Client: The target is a glutathione S-transferase from Pseudomonas, possibly just one domain of it. What site does the binder cover?

Consultant: A largely helical surface, with hydrophobic patches flanked by charged residues.

Client: Here is the target: MPGGLDQRLRALRLIGLGLVACEKSVQIYYERTLRPAHVQFEPWVERVEEQLAAAYSALERELEMQPLKTDGSIAQDGITLAVAWSFTNLVVPEQVEAGRFPRISEFTEYAEGLGVFVDTPIE

And the starting design, a three-helix minibinder: SEEEREIVKRFKEIIKKVAERLKENAKKFARIIRRKGFDDEELLEEYYEEEKKVLNELLNFFLRYIYLPKGYGGLSEEDVEKIEKIIEEFEED

A model of the two together, with the target as the first chain:
């Protein structure tokens, strides 16, 4: 099996997991932040919180096995990961507190320092 | 590069649109909850369906309009199908 195919499949996996993280962050944000506290449904939110943690745990393991480059470049998988992480931290930061995912955090700091990210702030 | 800047810009704009849609959906759900009282199962189904619509919009925009440009490491139709399967498998319990 060619190494190029394995790297492409890995990139697609990172993109997919990043999109899952966005989905779960949206679900938690809506329930916890936008819905009145007395009508929140805790068992469902707890399930979604577990899914978000599982998505980021899978992403953290992928980076542990093979780090993304931090040589001034960034590709679609890194962009997806960094934007998803930044979104989670923007809307539901408590879900990722206390350095639970240090490799993702470090990569996102690298990405947010790139010109392409600095020039495109969240407004 | 300029292409990278455009991709990052478009993705951040999608995230902003998602946040705005969520605010509108929250207002809608607040009105529904007041009318129907505390009916968790029916409200959760409506909430889940509305949220899936917003997330499908995000997925479609991300997969079809930002990541398919040829020459930037864009995704083929086959790649999109693989990503969708990855998402489906992750969400199965």
């Amino acid at each position: 099996m060619p190494g190029g195919l394995d790297q492409r499949l890995r990139a697609l996996r990172l993109i997919g997991l990043g999109l899952v993280a966005c989905e779960k962050s949206v679900q938690i944000y809506y329930e916890r932040t936008l819905r009145p506290a007395h009508v929140q449904f805790e068992p469902w939110v707890e399930r979604v919180e577990e899914q978000l943690a599982a998505a980021y745990s899978a992403l953290e393991r992928e980076l542990e096995m093979q780090p993304l480059k931090t040589d001034g470049s960034i590709a679609q998988d890194g962009i997806t990961l960094a934007v998803a992480w930044s979104f989670t931290n923007l809307v539901v930061p408590e879900q990722v507190e206390a350095g639970r995912f240090p490799r993702i955090s470090e990569f996102t700091e690298y990405a947010e320092g790139l010109g392409v990210f600095v020039d495109t702030p969240i407004e | 590069s300029e292409e990278e800047r455009e991709i990052v810009k478009r993705f951040k704009e999608i995230i902003k649109k998602v946040a705005e849609r969520l605010k509108e959906n929250a207002k809608k759900f607040a009105r529904i909850i007041r009318r129907k009282g505390f009916d968790d199962e029916e409200l959760l189904e409506e909430y889940y369906e509305e949220e899936k619509k917003v997330l499908n919009e995000l997925l479609n925009f991300f997969l079809r309009y930002i990541y398919l440009p040829k020459g930037y490491g864009g995704l083929s139709e086959e790649d999109v199908e693989k990503i969708e399967k990855i998402i489906e498998e992750f969400e199965e319990d």

Consultant: All structures and outcomes here come from a structure prediction model, with no experimental check. Each round makes swaps in the binder's parent sequence, the best so far, and only an improvement replaces it.

Client: The first round is Arg5→Leu/Phe11→Tyr/Ser76→Met/Glu91→Gln. Arg5 pairs with target Asp119 and Phe11 rests on target Val83, while Ser76 grazes target Arg8 and Glu91 lies near target Glu23.

Consultant: Together they score level with the parent sequence. Tyr11 hydrogen-bonds to target Gln76 and Gln91 removes a like-charge pairing, but Leu5 loses the salt bridge. Gains and losses may cancel.

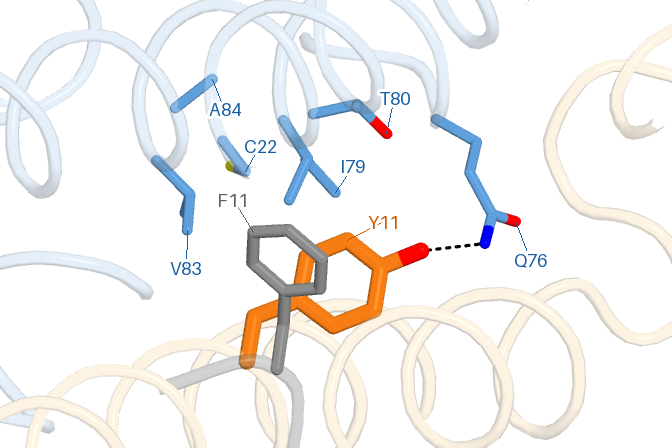
Phe11→Tyr near target Gln76, Ile79, Thr80 and Val83, with the old side chain gray, the new one orange and target residues blue. Dashes in these pictures mark polar contacts in a single prediction; the text goes by what most predictions agree on, which may be fewer bonds.

Client: What about Tyr67→Leu, where the tyrosine lies against target Gln76?

Consultant: Predicted binding hardly changes. Leucine keeps that contact, so the ring seems unnecessary.

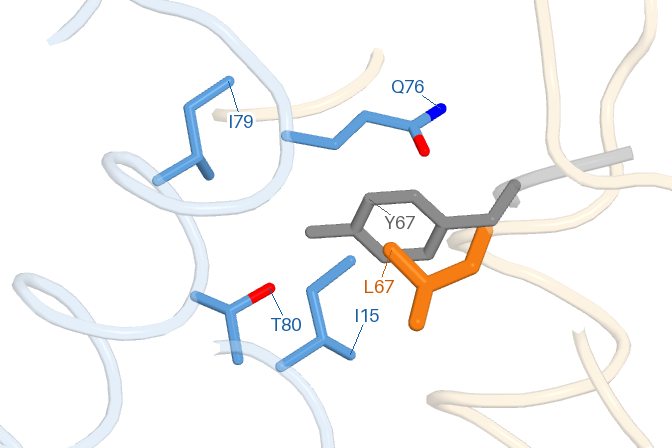
Tyr67→Leu beside target Gln76, Ile79 and Thr80.

Client: Next is Lys12→Arg/Leu22→Ile/Pro69→Tyr/Glu92→Asn. Lys12 forms a salt bridge with target Glu112, Leu22 meets target Tyr29 and Tyr30, and the other two have no stable contact.

Consultant: This is predicted to boost binding greatly and becomes the parent sequence. Arg12 keeps the bridge and adds a hydrogen bond to target Thr120, though it loses one to the backbone of target Phe117. Ile22 holds both tyrosines, and binder Lys23 now reaches target Tyr29 and Leu90. Tyr69 and Asn92 stay off the target. No single swap can take the credit.

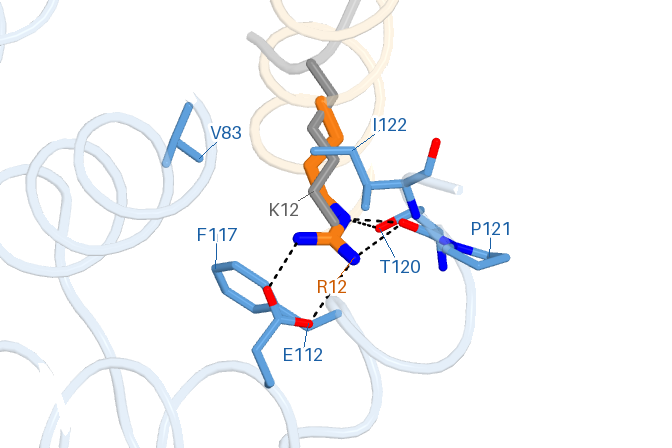
Lys12→Arg among target Glu112, Phe117, Thr120 and Ile122.

Client: And Glu50→Asp/Glu51→Asp/Leu59→Val/Leu75→Met? Both glutamates touch target Tyr30, with Glu51 also on target Gln27. Leu59 contacts target Leu19, and Leu75 target Met1.

Consultant: That scores far below the parent sequence and is dropped. The binder cannot be placed reliably, so there are no new contacts to read. Shortening three interface side chains in the second helix may be too much.

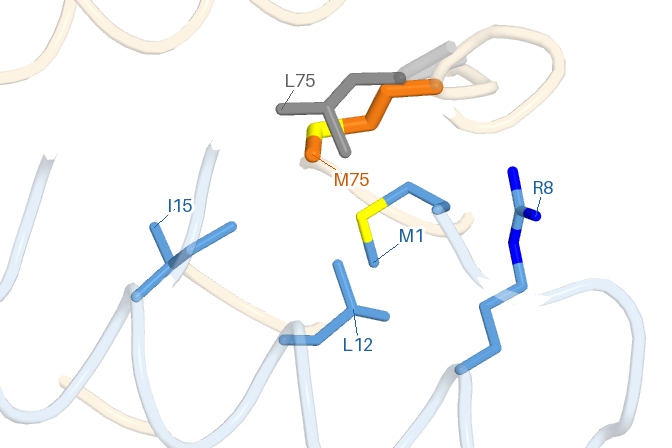
Leu75→Met with target Met1, Arg8, Leu12 and Ile15.

Client: Lys27 only brushes target Tyr29 and Thr33. How does Lys27→Arg fare?

Consultant: It ties with the parent sequence. Arginine hydrogen-bonds to Tyr29 and leans on Thr33, but such edge contacts probably offer little over contact with water.

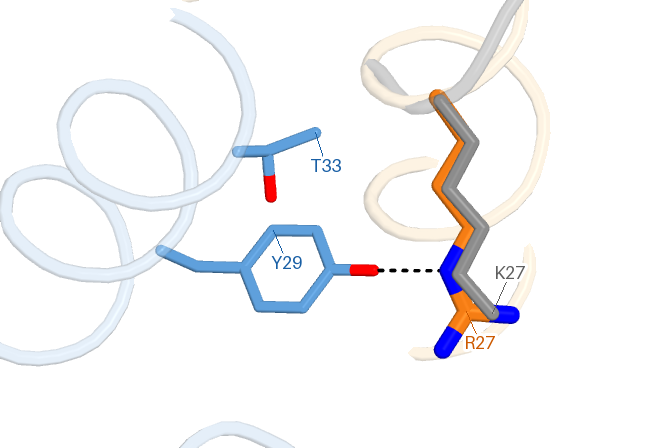
Lys27→Arg next to target Tyr29 and Thr33.

Client: Then Leu55→Ile, at a residue nestled against target Glu23, Val26 and Gln27.

Consultant: It is superior by the score and carries forward. Isoleucine has the same partners, so the contacts don't explain the gain. Its branch near the backbone may fit this spot more closely.

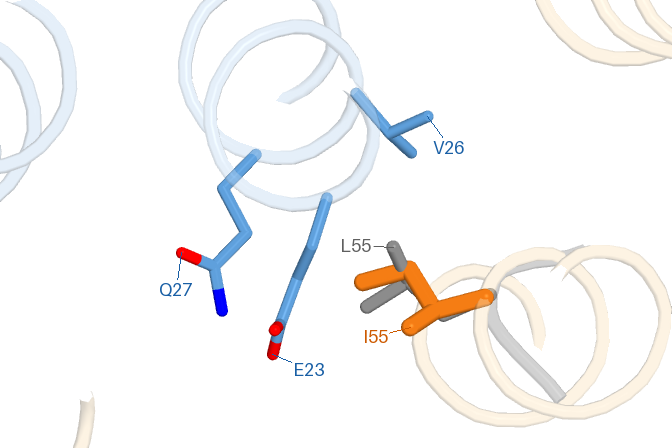
Leu55→Ile against target Glu23, Val26 and Gln27.

Client: Phe90 in the third helix covers target Leu17, Val20, Gln51, Ala54 and Ala55. What does Phe90→Tyr do?

Consultant: The score stays about the same. Tyrosine keeps the hydrophobic contacts, and backbone hydrogen bonds appear with target Lys24 and Gln51. The ring both residues share likely does the main work.

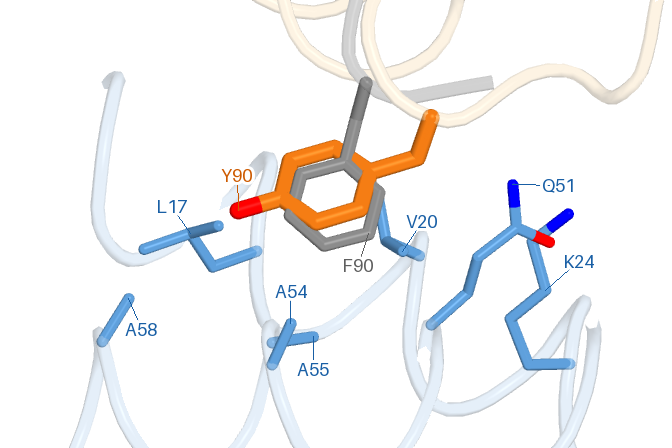
Phe90→Tyr near target Leu17, Val20, Lys24, Gln51, Ala54 and Ala55.

Client: Now Arg12→Lys. The arginine pairs with target Glu112 and touches target Phe117, Thr120 and Ile122.

Consultant: Predicted binding is essentially unchanged, and Arg12 stays. Lysine also bridges to Glu112 and lies on Phe117, so either long, positive side chain seems to serve. The third round's gain therefore probably owes more to its other swaps.

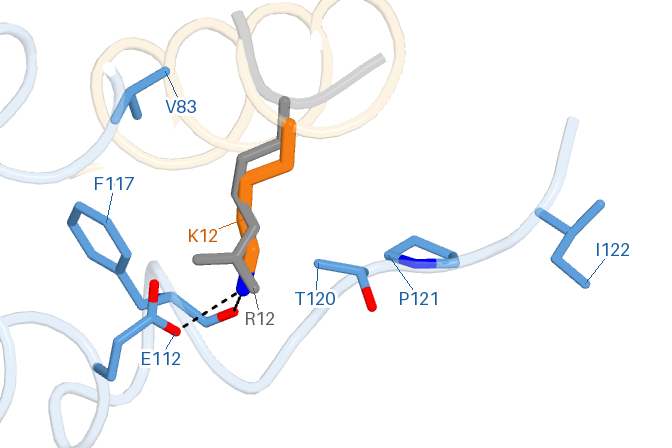
Arg12→Lys with target Glu112, Phe117, Thr120 and Ile122.

Client: What of Ala19→Leu? The alanine makes only faint contact with target Phe87 and Val91.

Consultant: That is predicted to diminish binding sharply, so it is discarded. Leucine presses on both, but binder Lys16, Val18 and Ile22 lose their contacts with target Ile122, Phe87 and Val91, respectively. The extra bulk probably pushes the first helix out of place.

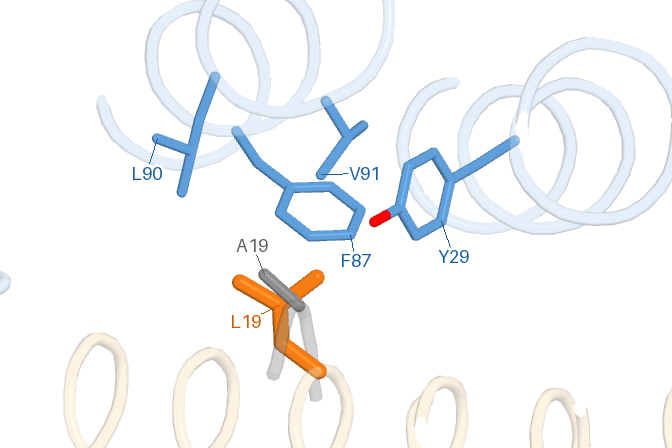
Ala19→Leu facing target Phe87, Leu90 and Val91.

Client: And Glu51→Asp alone, with the glutamate lying on target Gln27 and Tyr30?

Consultant: By the score it is far inferior, and Glu51 stays. Aspartate keeps only Tyr30, and binder Ile15, Lys16 and Val18 lose contacts too. Aspartate suits helices poorly and holds its charge near the backbone, either of which could unsettle the fit. It may also account for the fourth round's result.

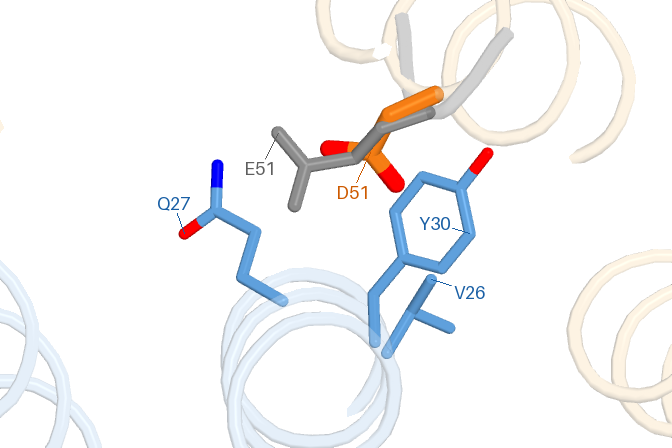
Glu51→Asp beside target Val26, Gln27 and Tyr30.

Client: Next comes Phe11→Leu, where the ring now sits on target Ile79 and Val83.

Consultant: This scores above the parent sequence and takes its place. Leucine keeps only Val83, while binder Phe62 gains target Thr80. A smaller hydrophobic side chain may let its neighbors settle closer.

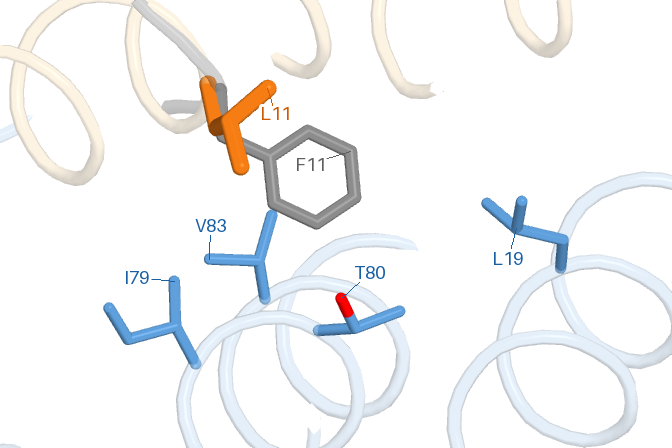
Phe11→Leu near target Ile79, Thr80 and Val83.

Client: How about Leu11→Val/Phe38→Leu/Leu63→Ile/Leu75→Met? In order, these touch target Val83, Arg35 with Val39, Leu19, and Met1.

Consultant: The set is predicted to diminish binding and isn't kept. Val11 retains Val83, Leu38 shifts to target Leu34, Ile63 scarcely reaches Leu19, and Met75 moves to target Leu12 and Ile15. Looser packing could be responsible, but no swap can be singled out.

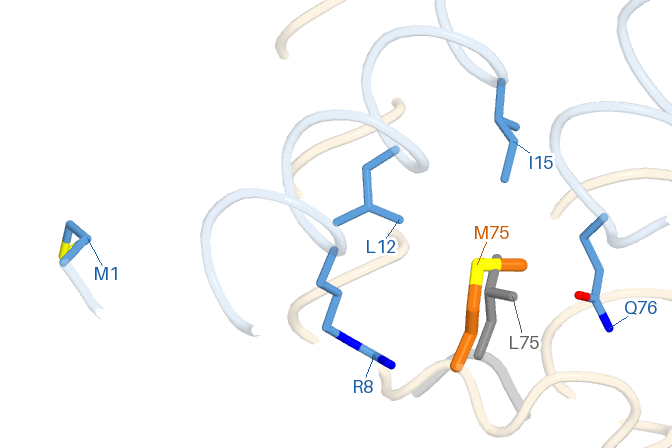
Leu75→Met among target Met1, Leu12, Ile15 and Gln76.

Client: Glu51, besides touching target Gln27 and Tyr30, sits near the like charge of target Glu31. What happens with Glu51→Arg?

Consultant: It scores on a par with the parent sequence. Arginine keeps both contacts and removes the like-charge pairing, which suggests that repulsion costs little.

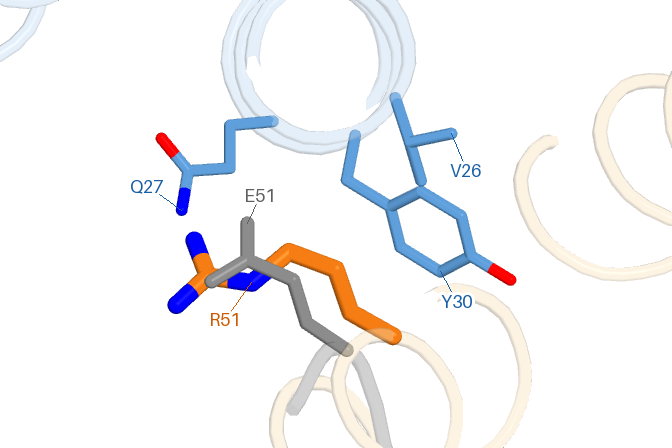
Glu51→Arg alongside target Gln27 and Tyr30.

Client: And Leu58→Met, where leucine meets target Phe87?

Consultant: Neither is superior by the score. Methionine adds target Cys22 while holding Phe87, so either hydrophobic side chain appears to fill the space adequately.

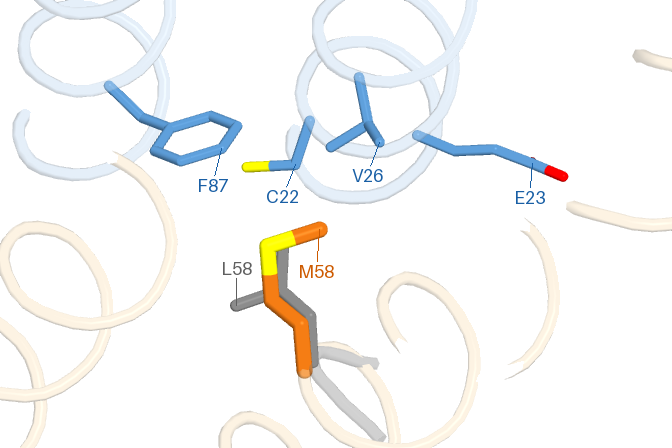
Leu58→Met with target Cys22 and Phe87.

Client: What does Glu51→Ala do, given the glutamate's contacts with target Gln27 and Tyr30?

Consultant: Very little to predicted binding. Alanine touches only Tyr30, as aspartate does, so losing Gln27 can't explain aspartate's penalty. Glutamate, arginine and alanine all favor helices, which makes helix stability a plausible explanation.

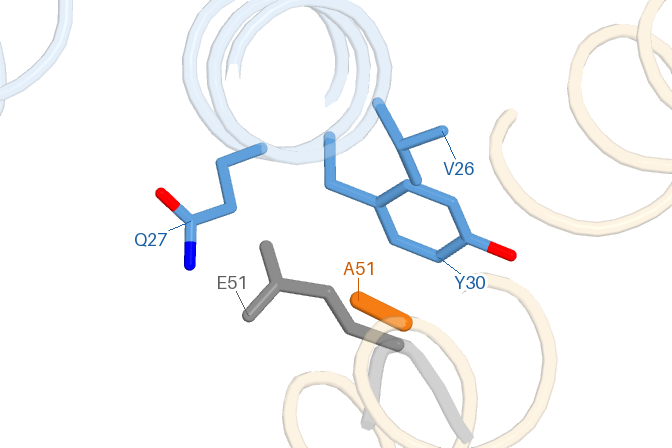
Glu51→Ala near target Val26, Gln27 and Tyr30.

Client: Tyr67 by now has no lasting contact with the target. How does Tyr67→Phe score?

Consultant: About the same as the parent sequence. Phenylalanine makes no lasting contact either, so the hydroxyl seems dispensable.

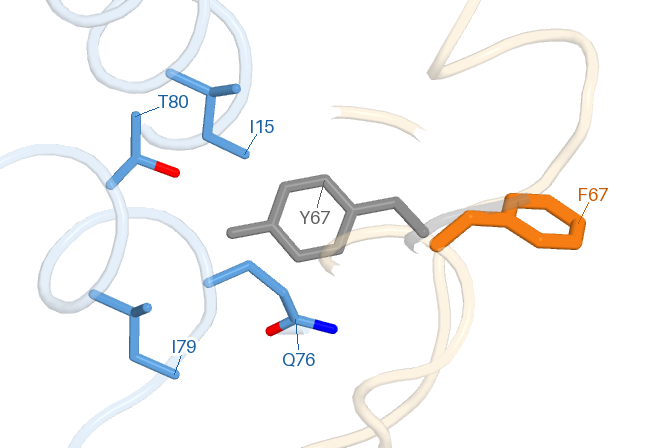
Tyr67→Phe with target Ile15, Gln76, Ile79 and Thr80.

Client: Consider Glu13→Asp/Leu44→Asn/Glu50→Asp/Phe62→Leu. The first two don't engage the target, Glu50 skims target Tyr30, and Phe62 spans target Leu19, Thr80 and Val83.

Consultant: The result is another tie. Asp13 stays clear, Asn44 grazes target Arg35, and Asp50 hydrogen-bonds to Tyr30. Leu62 keeps Leu19 and trades its other partners for target Cys22. These changes may offset each other, and aspartate is evidently tolerable at some helical positions.

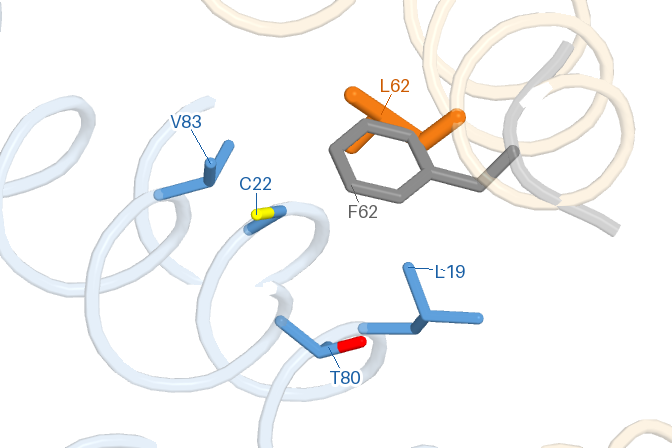
Phe62→Leu among target Leu19, Cys22, Thr80 and Val83.

Client: And Phe38→Arg, in the binder loop that rests on target Arg35 and Val39?

Consultant: The score holds steady, so Phe38 stays. Arginine keeps only Val39, suggesting that this peripheral contact contributes little.

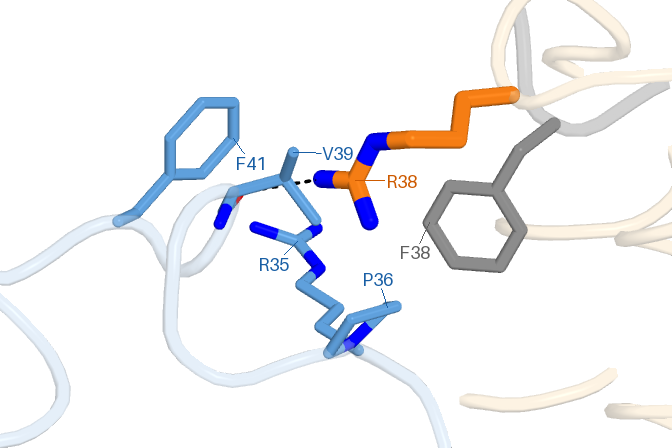
Phe38→Arg beside target Arg35, Pro36 and Val39.

Client: Which design is best overall?

Consultant: The one carrying Phe11→Leu/Lys12→Arg/Leu22→Ile/Leu55→Ile/Pro69→Tyr/Glu92→Asn. It scores far above the starting design, with a confidently predicted interface.

Its sequence is: SEEEREIVKRLREIIKKVAERIKENAKKFARIIRRKGFDDEELLEEYYEEEKKVINELLNFFLRYIYLYKGYGGLSEEDVEKIEKIIEEFEND

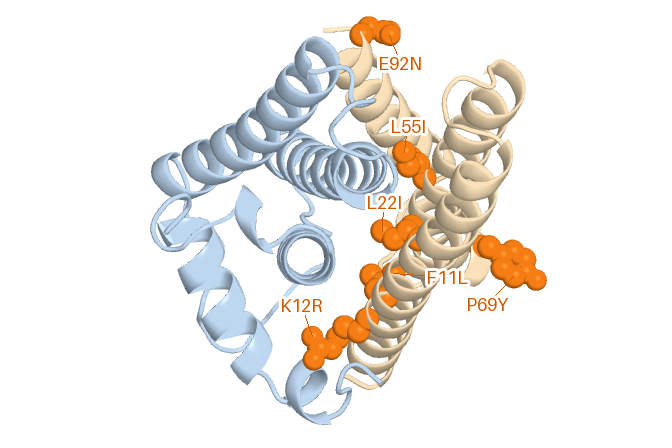
The whole final complex, with the target pale blue, the binder pale orange and side chains that differ from the start as orange spheres.

Client: So what does this target want from a binder?

Consultant: The predictions favor closely fitted hydrophobic side chains along all three helices. In the first, binder Val8, Leu11, Ile15 and Val18 cover target Ile79, Val83, Phe87 and Phe117, while Ile22 meets target Tyr29 and Tyr30. In the second, Ile55 sits on target Val26, and Leu59, Phe62 and Leu63 gather around target Leu19. In the third, Ile83, Ile86 and Ile87 line the target's first helix, and an aromatic ring at 90 covers target Leu17 and Val20. Of these, leucine at 11 and isoleucine at 55 each improve the score alone, though many others are never varied.

Around that core, the modelled interface pairs arginine or lysine at binder position 12 with target Glu112, binder Arg5 with target Asp119, and binder Asp79 with target Arg8. Binder positions 27, 38, 58 and 67 tolerate the alternatives tried, and extra hydrogen bonds at the edge bring no clear gain. The predictions favor keeping position 19 small and position 51 helix-friendly, so avoid a bulky residue like leucine at the first and aspartate at the second.